Substitutions in an antibody Fv designed against a helix-turn-helix protein

The target was a DNA-binding helix-turn-helix protein from Bacillota, possibly a single domain of a larger protein. The site spanned several helices, adjoining loops and a short strand, and mixed hydrophobic with charged side chains. All structures and binding outcomes described here came from computation, not measurement.

Target sequence: MKRGIQKMEEKETRFDRSTERSECLIAEYKKLRKDEAKMSQKSLEDITGVPRQMIIRYEKGKIMPTVRAMNRLLEPLGYQLGIVPLKKEDSEDTQ

Starting antibody sequences: VH: EVQLLESGGGLEQPGGSLRLSCVVSGFTISNSFMNWVRQAPGKGLEWVAIILPGSGLTYHADSVKGRFTISRDDSKNTLFLQMNNLRAEDTAVYYCTTGPGGTPAMLLYFWGQGTLVTVSS VL: DIVMTQSPLSLPVSPGEPASISCRSTQSLLLFIVPPKDWYLQKPGQSPQLLIYLISNRASGVPDRFSGSGSGTYFTLKISRVEAEDFGVYYCVQVRGMRYTFGQGTKLEIK

Co-folded model of the target and the binder:
């Protein structure tokens, strides 16, 4: 049991959410490519010019794509990145 | 000026075949997603098929999958729809449509005037 | 399967009155990635023409009396004051899974 499990270490909750949101973005993109479009990583390479090995690394979480790279991967699927307000769930406030 | 001109429609019997063409002028299709959209008489719009640039990857509506094949010839700036095993419910005006390329890549900005396909016994 | 439900299907209006048309998708929206949602007008005897793309952007040459809005699975087209040339059938469209799904159409007609 390693010390990285400690849940009561400092109060990093707000900064840690940036990482979680990035992981959720990648999961959304992967679902759209793999499950909904059923488009292979090879086909996406052929359309975008993004090397398949980089696509594999993005999808495995080995490296985070830049905004430009993410938009390049999304465009042939018919999507783009959006900007949305933060939800009130962080405040636990229903009103 | 951008023009999309469909041709190849006509009267056919159930089980027959037709090949539609869409010749594009004023616009180079090689980097564009190309689509067929149809409209049965008195009915709404129904997407039929898309072909992507580069790889030539295609997607078809379930209603036509296995019977229709979208294809393109970029050197002739032309889109095609091969329609096999025609059914009465395929009766419609068929539109060729595409976007200007870039973002949004799948926008249906340019539309042809359509070509009528009638399938009846 | 994505279903696009337009409301209303028929909308009688007099010129000069406002009009509002809505569209709802049965599939939940993504949190960070935006699928295209567009509006088209088909005038009698004509091919469809793009009015609004990506929810709220007017296509070239579209008057500012047309506006689009929406969030989640719900989006709306509004005409602040209907003109004679606005009559026809309006279609909403969503793109997802490399497929276009059209709504049923809303016929905007003279009251």
């Amino acid at each position: 049991m390693k010390r990285g499990i400690q849940k009561m270490e400092e109060k990093e909750t707000r900064f840690d959410r940036s990482t979680e949101r990035s992981e959720c973005l990648i999961a959304e993109y992967k679902k759209l490519r793999k499950d909904e479009a059923k488009m292979s990583q090879k086909s996406l390479e052929d359309i975008t010019g993004v090397p398949r090995q980089m696509i594999i690394r993005y999808e495995k979480g080995k490296i985070m794509p830049t905004v430009r790279a993410m938009n390049r991967l999304l465009e042939p699927l018919g999507y783009q990145l959006g900007i949305v307000p933060l939800k009130k769930e962080d405040s636990e406030d229903t009103q | 000026e951008v023009q999309l001109l469909e041709s190849g429609g006509g009267l056919e019997q159930p089980g027959g075949s037709l090949r539609l063409s869409c010749v594009v002028s004023g616009f180079t299709i090689s980097n564009s997603f190309m689509n067929w959209v149809r409209q049965a008489p008195g009915k709404g719009l129904e997407w039929v098929a898309i072909i992507l640039p580069g790889s030539g990857l295609t997607y078809h509506a379930d209603s036509v999958k296995g019977r229709f094949t979208i294809s393109r010839d970029d050197s002739k700036n032309t889109l095609f729809l091969q329609m096999n095993n025609l059914r009465a419910e395929d009766t419609a005006v068929y539109y060729c449509t595409t976007g200007p390329g870039g973002t949004p890549a799948m926008l249906l900005y340019f539309w042809g005037q359509g070509t009528l396909v009638t399938v009846s016994s | 399967d994505i279903v696009m439900t337009q409301s209303p299907l028929s909308l009688p209006v007099s010129p000069g009155e406002p009009a509002s048309i809505s569209c709802r998708s049965t599939q939940s929206l993504l949190l960070f990635i935006v699928p295209p949602k567009d509006w088209y007008l088909q005038k009698p005897g004509q091919s469809p023409q793009l009015l609004i793309y990506l929810i709220s952007n007017r296509a070239s040459g579209v008057p500012d009396r047309f506006s689009g809005s929406g969030s989640g699975t719900y989006f709306t087209l509004k005409i602040s004051r209907v003109e004679a040339e606005d009559f026809g059938v309006y279609y909403c469209v969503q793109v997802r899974g490399m497929r276009y799904t059209f709504g049923q159409g809303t016929k905007l007609e003279i009251k």

Residues were numbered sequentially along each chain, not by an antibody convention. In the starting model, light CDR-L1 lay between a target helix and the strand, while heavy CDR-H3 met target Glu75 and Gly78. Each round was compared with the baseline, the best design up to that point.

In round 1, light Leu30→Ile + light Arg96→Ser was predicted to destabilize the complex, and the baseline was kept. Ile30 no longer reached target Leu32, and light Phe32 lost its hold on target Cys24 and Glu28. Ser96 removed a like-charge approach to target Lys31 but also gave up a salt bridge with target Glu36. The losses at either position could have accounted for the result.

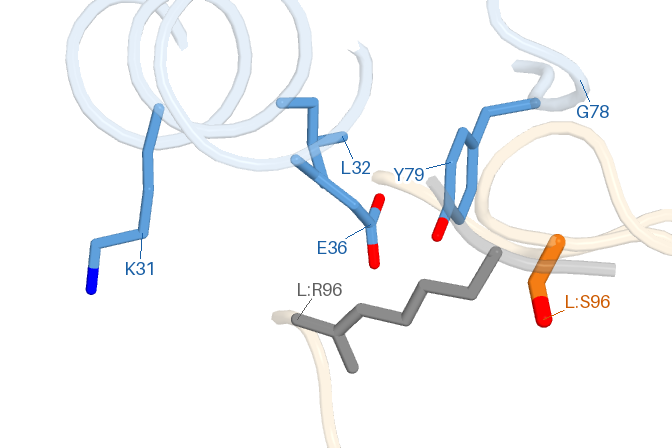
Light Arg96→Ser near target Lys31, Glu36 and Tyr79, with the old side chain gray, the new one orange and target residues blue. Dashes in these pictures mark polar contacts in a single prediction; some don't hold up in repeat predictions, and the text doesn't count them.

In round 2, heavy Thr103→Ile + light Ile33→Ala left predicted stability about the same, and neither was adopted. Ile103 replaced hydrogen bonds to target Glu75 with packing. Light Ile33 had nestled among target Leu25, Glu28, Tyr29, Leu32, Leu74 and Tyr79, whereas alanine kept only the Tyr79 contact and a backbone hydrogen bond to Glu28. The contacts did not explain why vacating this largely hydrophobic pocket cost so little.

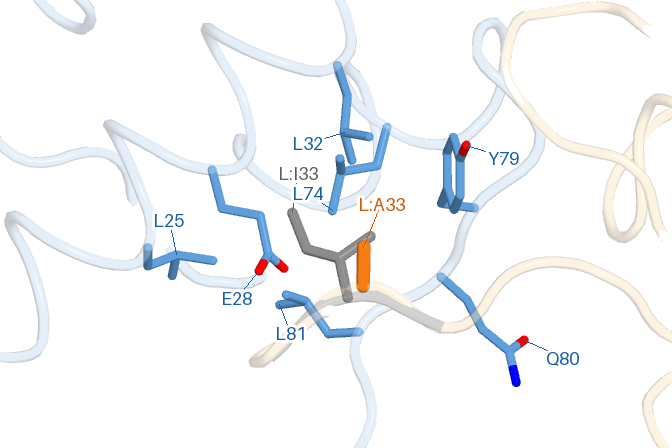
Light Ile33→Ala among target Leu25, Leu32, Leu74 and Tyr79.

Round 3, heavy Ala105→Leu + light Pro36→Phe, was predicted to stabilize the complex and became the baseline. Light Pro36 had touched only target Gly78. Phenylalanine also lay against target Glu75 and Tyr79 and formed a backbone hydrogen bond with Gly78, which proline, lacking an amide hydrogen, cannot donate. Heavy Leu105 stayed on target Glu75, and heavy Pro104 and Met106 gained contact with target Pro76. Fuller coverage of this turn probably helped, although the substitutions were not tested separately.

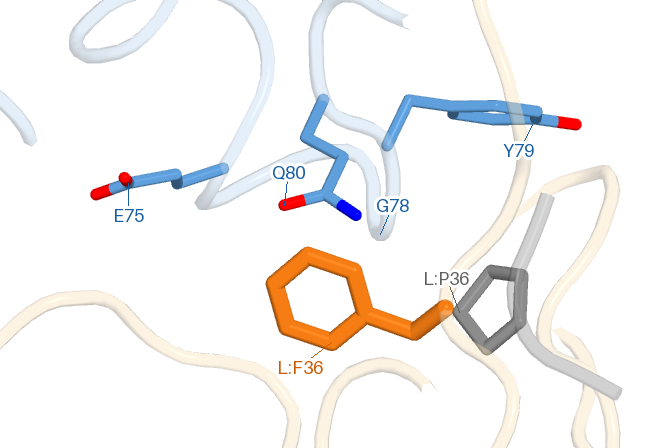
Light Pro36→Phe beside target Glu75, Gly78 and Tyr79.

In round 4, light Leu31→Phe + light Ile33→Arg was predicted to destabilize the complex severely and was discarded. No reliable binding arrangement emerged, so the new contacts could not be read. Leu31 had bonded to target Glu28 through its backbone, while Ile33 had occupied the hydrophobic pocket. Forcing a long, charged arginine into that pocket was the likelier difficulty.

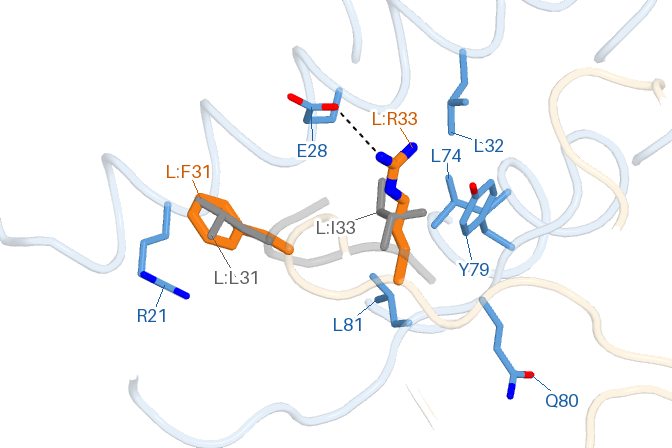
Light Ile33→Arg + light Leu31→Phe near target Glu28, Leu32, Leu74 and Tyr79.

Round 5 combined heavy Met106→Phe + light Leu31→Phe + light Phe36→Tyr, which was predicted to destabilize the complex and was not kept. Heavy Phe106 covered target Pro76, Leu77 and Gly78 as methionine had, but light Tyr36 lost the packing on target Glu75, and heavy Phe33 left target Ile47. Light Phe31 preserved the backbone bond to target Glu28, which strengthened the suspicion that arginine had caused the disruption in round 4.

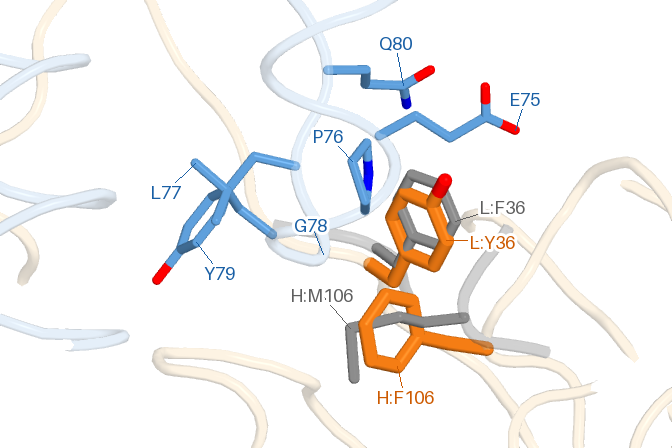
Light Phe36→Tyr + heavy Met106→Phe along target Glu75 to Gln80.

For heavy Tyr59→Gly + light Leu31→Gly + light Phe32→Ile in round 6, the prediction was a destabilized complex, so the baseline stood. Removing heavy Tyr59 abolished its packing and hydrogen bond at target Ala37. Light Ile32 kept target Leu25 and reached Val84 but lost Cys24 and Glu28. Light residues 31 to 33 all lost their backbone bonds to target Glu28, suggesting a loosened loop.

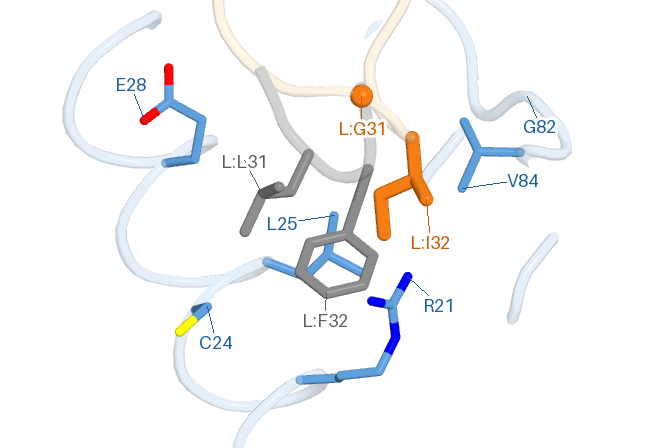
Light Phe32→Ile + light Leu31→Gly near target Cys24, Leu25, Glu28 and Val84.

In round 7, light Val34→Gln + light Leu54→Gln + light Arg96→Tyr made little difference to predicted stability and was set aside. Gln34 kept the backbone pairing with target Gln80 but lost valine's packing on Gln80 and Gly82, and light residue 54 remained peripheral. Tyr96 rested on target Leu32, Glu36 and Tyr79, where arginine had by then made only faint contact. Gains and losses may have cancelled.

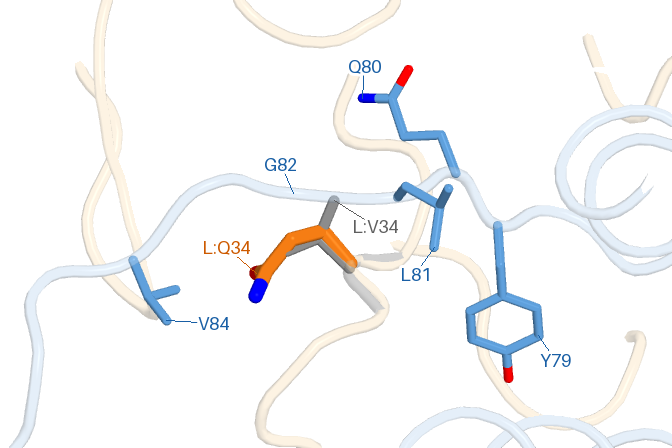
Light Val34→Gln beside target Gln80, Leu81 and Gly82.

Round 8, heavy Leu57→Ile + heavy Met106→Leu + light Val34→Ala, was predicted to destabilize the complex markedly and was rejected. Heavy Ile57 left target Met39, heavy Leu106 retained Pro76 but not Leu77 or Gly78, and light Ala34 kept only its backbone pairing with target Gln80. Heavy Phe33 also came away from target Ile47 and Pro76. Simultaneous loss of packing in several places probably outweighed the new contacts of heavy Pro104 and light Arg96.

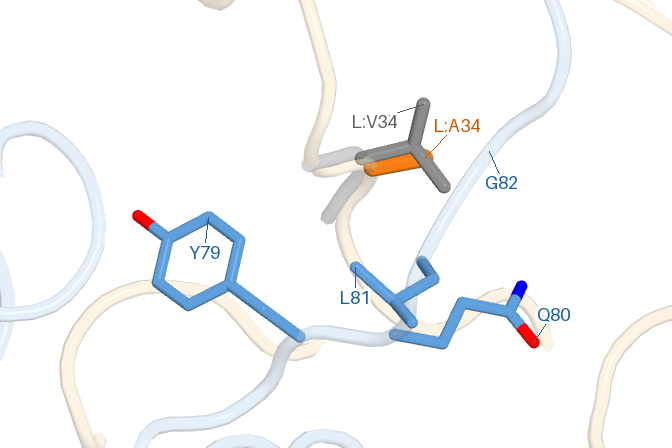
Light Val34→Ala beside target Gln80 and Gly82.

In round 9, heavy Met106→Tyr + light Ile33→Trp + light Val34→Leu was predicted to destabilize the complex sharply, leaving the baseline unchanged. The antibody could not be placed on the target with confidence. Each substitution enlarged a side chain already packed against the target, and tryptophan in particular may have overfilled the pocket around target Leu25, Tyr29 and Leu74.

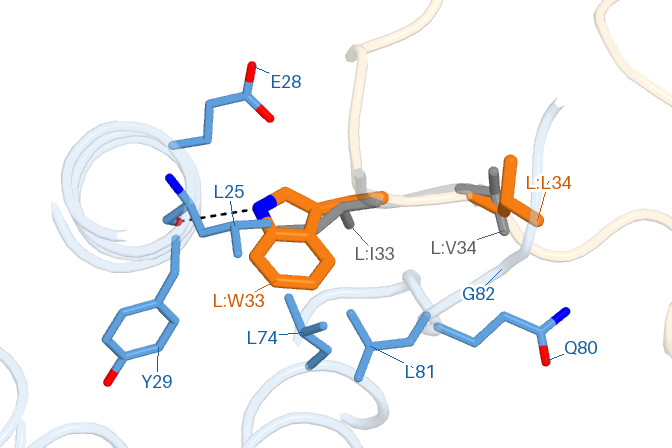
Light Ile33→Trp + light Val34→Leu near target Leu25, Tyr29, Leu74 and Gln80.

In round 10, heavy Gly54→Lys + heavy Met106→Arg + light Leu30→Met was predicted to stabilize the complex, and all three were carried forward. Heavy Lys54 reached target Asp46, where glycine had made no lasting contact, and heavy Pro53 settled on target Ile47. Heavy Arg106 only grazed target Glu75 to Gly78, while light Met30 reproduced leucine's contacts with target Glu28, Leu32 and Tyr79. Positive charge near these acidic residues may have helped, although neither new basic side chain formed a salt bridge.

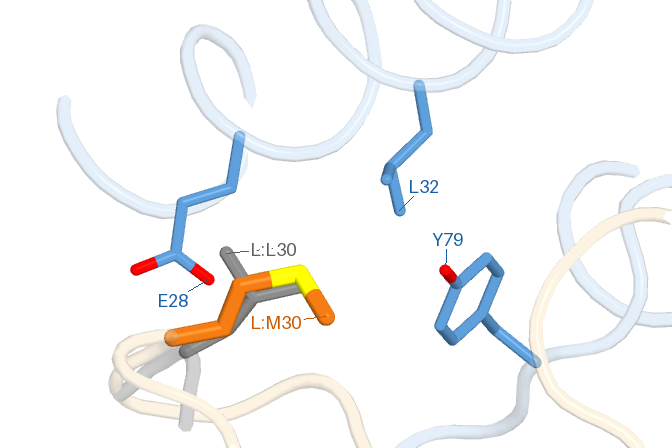
Light Leu30→Met against target Glu28, Leu32 and Tyr79.

Round 11 introduced heavy Ser55→Thr + light Leu31→Ile + light Phe32→Gly, which was predicted to destabilize the complex strongly and was dropped. Heavy Thr55 gained packing on target Ser43 and Ile47, but light Ile31 lost the backbone bond to target Glu28. Light Gly32 kept the backbone pairing with target Gly82 while uncovering Arg21 and Leu25, and light Pro35 lost its bond to target Gln80. Both the missing ring and glycine's flexibility could have unsettled the loop.

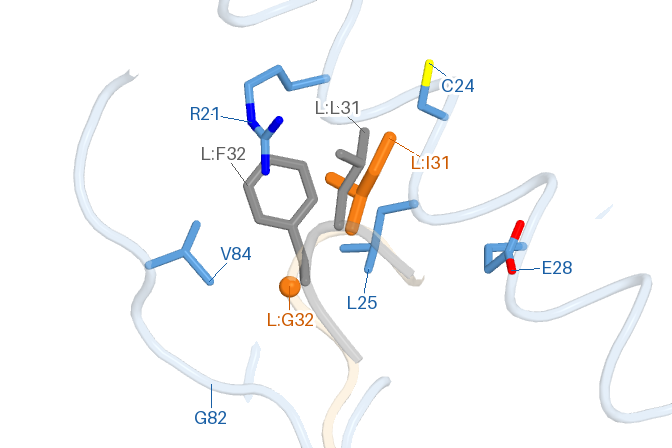
Light Phe32→Gly + light Leu31→Ile near target Arg21, Cys24, Leu25 and Glu28.

In round 12, heavy Lys54→Asn + heavy Pro104→Thr + light Phe32→Gly was predicted to destabilize the complex and was not retained. Heavy Asn54 hydrogen-bonded to the backbone of target Asp46, and heavy Thr104 to target Glu75. These polar gains apparently did not offset the renewed loss of packing on target Arg21 and Leu25, or the departure of heavy Pro53 from Ile47. The milder decline than in round 11 implied that the accompanying substitutions also mattered.

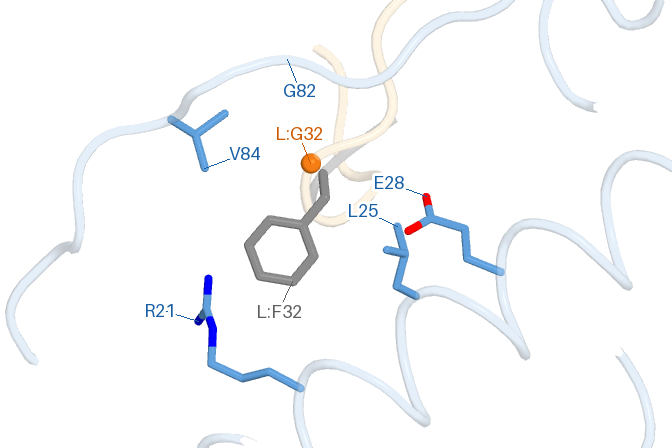
Light Phe32→Gly near target Arg21, Leu25 and Gly82.

With light Phe32→Ser + light Leu54→Met in round 13, the complex was predicted to be destabilized, and the baseline remained. Met54, like leucine, scarcely reached target Gln80. Ser32 kept the backbone pairing with target Gly82 but left Arg21 and Leu25 uncovered, while light Met30 lost target Leu32 and light Leu31 lost its bond to Glu28. Because the other change was peripheral, this was the clearest indication that the phenylalanine ring mattered.

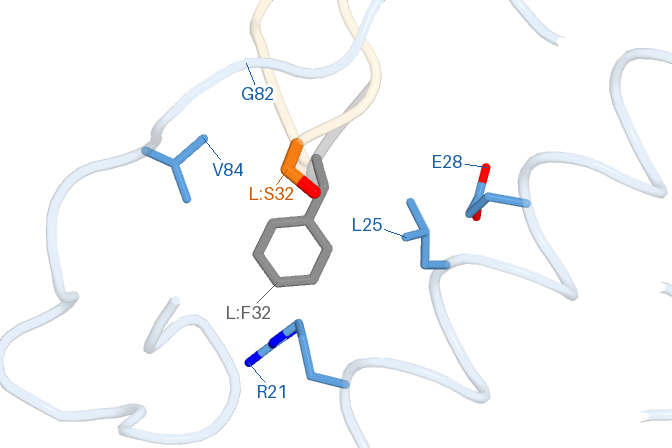
Light Phe32→Ser near target Arg21, Leu25 and Glu28.

Round 14, heavy Phe33→Tyr + heavy Leu105→Phe + light Gly97→Ser, was predicted to destabilize the complex and was abandoned. Heavy Tyr33 still lay on target Pro76, heavy Phe105 exchanged packing on Glu75 for a backbone hydrogen bond, and light Ser97 added a hydrogen bond to target Glu36. Light Leu31 left target Cys24, and light Pro35 lost its bond to Gln80. These mixed changes pointed to no single cause.

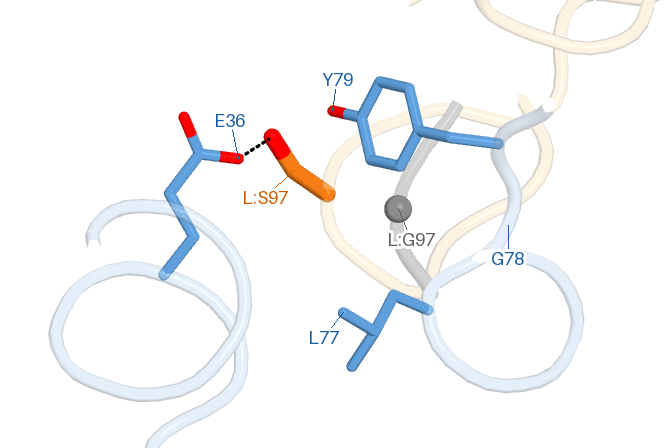
Light Gly97→Ser near target Glu36, Leu77 and Tyr79.

In round 15, heavy Gly102→Phe + light Met30→Leu + light Lys37→Ser was predicted to stabilize the complex and gave the new baseline. Neither heavy residue 102 nor light residue 37 engaged the target steadily before or after, and the restored light Leu30 made the same contacts as methionine. Heavy Pro104 gained target Arg72 and Pro76, and light Ile33 recovered its bond to Glu28, although heavy Phe33, Leu57 and Tyr59 lost packing. The benefit may have arisen indirectly, through loop shape.

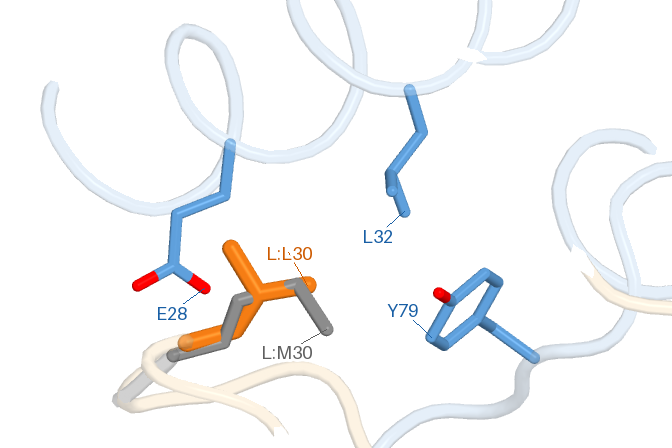
Light Met30→Leu against target Glu28, Leu32 and Tyr79.

In round 16, heavy Leu52→Phe + light Pro35→Gly + light Phe36→Tyr was predicted to destabilize the complex and was declined. Heavy Phe52 added target Met39 to its Ile47 contact, and light Tyr36 hydrogen-bonded to the backbone of target Glu75. However, light Gly35 gave up proline's packing on target Tyr79, and heavy Tyr59 lost its bond to Ala37. Replacing a rigid proline with glycine may also have made the loop costlier to order.

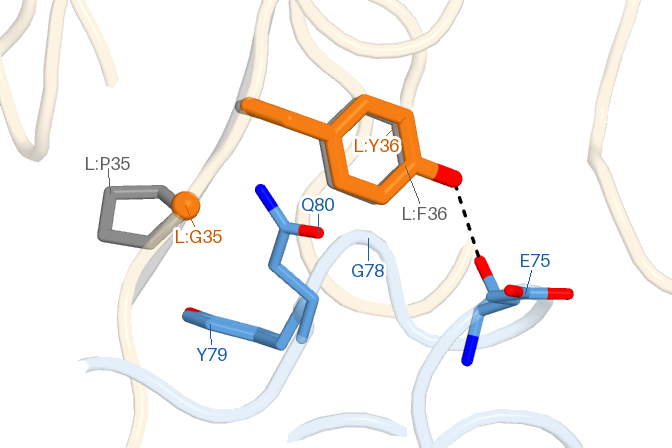
Light Phe36→Tyr + light Pro35→Gly beside target Glu75, Gly78 and Tyr79.

Round 17, heavy Asn31→Gly + light Ile55→Gly, was essentially neutral for predicted stability and was not carried forward. Heavy Asn31 had no steady target contact and light Ile55 had only brushed target Gln80, so there was probably little to lose. Elsewhere, light Gly97 gained a backbone bond with target Leu77, while heavy Tyr59 and light Arg96 lost hydrogen bonds.

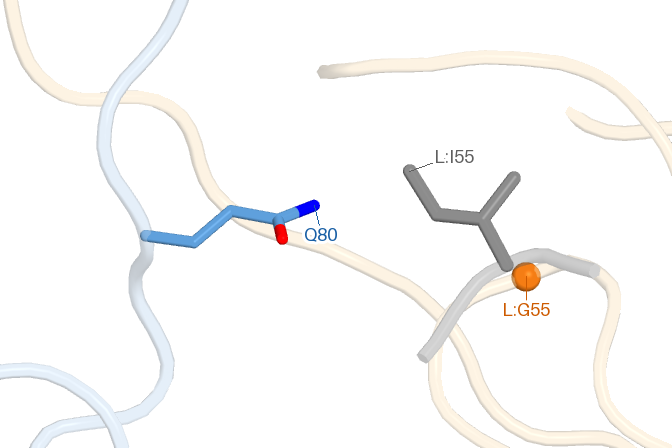
Light Ile55→Gly near target Gln80.

In round 18, heavy Leu57→Arg + light Phe36→Leu + light Gly97→Asn produced no appreciable change in predicted stability, so the baseline was retained. Heavy Arg57 bonded to the backbone of target Lys38, whereas light Asn97 lost glycine's backbone bond to target Glu36. Light Leu36 still covered target Gly78 and Tyr79, reached Gln80 and paired with the Gly78 backbone, suggesting that an aromatic ring was not essential there.

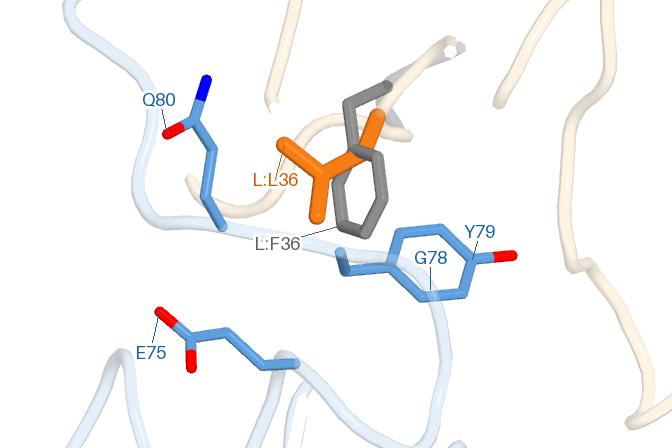
Light Phe36→Leu beside target Gly78, Tyr79 and Gln80.

The best design was that of round 15. It differed from the start by heavy Gly54→Lys + Gly102→Phe + Ala105→Leu + Met106→Arg and light Pro36→Phe + Lys37→Ser. Its complex was predicted to be far more stable than the starting one, with a confidently modelled interface in which heavy Arg106 hydrogen-bonded to the backbone of target Pro76.

Final antibody sequences: VH: EVQLLESGGGLEQPGGSLRLSCVVSGFTISNSFMNWVRQAPGKGLEWVAIILPKSGLTYHADSVKGRFTISRDDSKNTLFLQMNNLRAEDTAVYYCTTGPGFTPLRLLYFWGQGTLVTVSS VL: DIVMTQSPLSLPVSPGEPASISCRSTQSLLLFIVPFSDWYLQKPGQSPQLLIYLISNRASGVPDRFSGSGSGTYFTLKISRVEAEDFGVYYCVQVRGMRYTFGQGTKLEIK

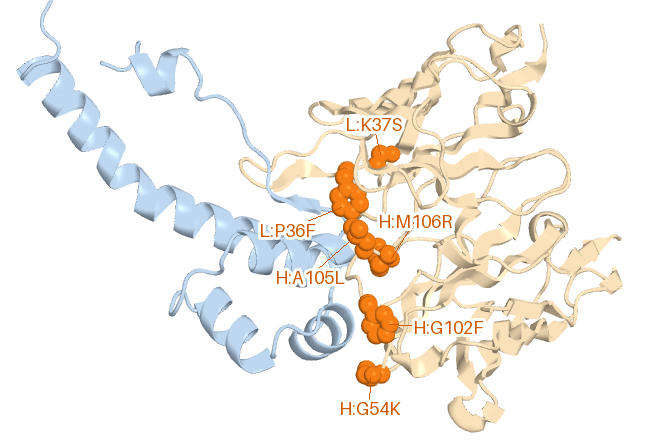
The whole final complex, with the target pale blue, the antibody pale orange and side chains that differ from the start as orange spheres.

Overall, the predictions favored an interface carried by light CDR-L1, with its backbone bonded to target Glu28, Gln80 and Gly82 and its side chains largely hydrophobic. On the light chain, this meant phenylalanine at 32 over target Arg21, Cys24 and Leu25, and a compact nonpolar residue at 33 in the adjacent pocket. Leucine or methionine suited position 30, valine and proline served at 34 and 35, and phenylalanine or leucine at 36 covered target Gly78 and Tyr79. On the heavy chain, the favored design placed Lys54 by target Asp46, Tyr59 at Ala37, and Pro104, Leu105 and Arg106 around Arg72, Glu75 and Pro76.

The predictions disfavored designs with a smaller residue at light 32, arginine or tryptophan at light 33, glycine at light 35 or tyrosine at light 36, and new hydrogen bonds did not reliably make up for lost packing. Because every round combined substitutions, these preferences remained inferences from the combinations tried.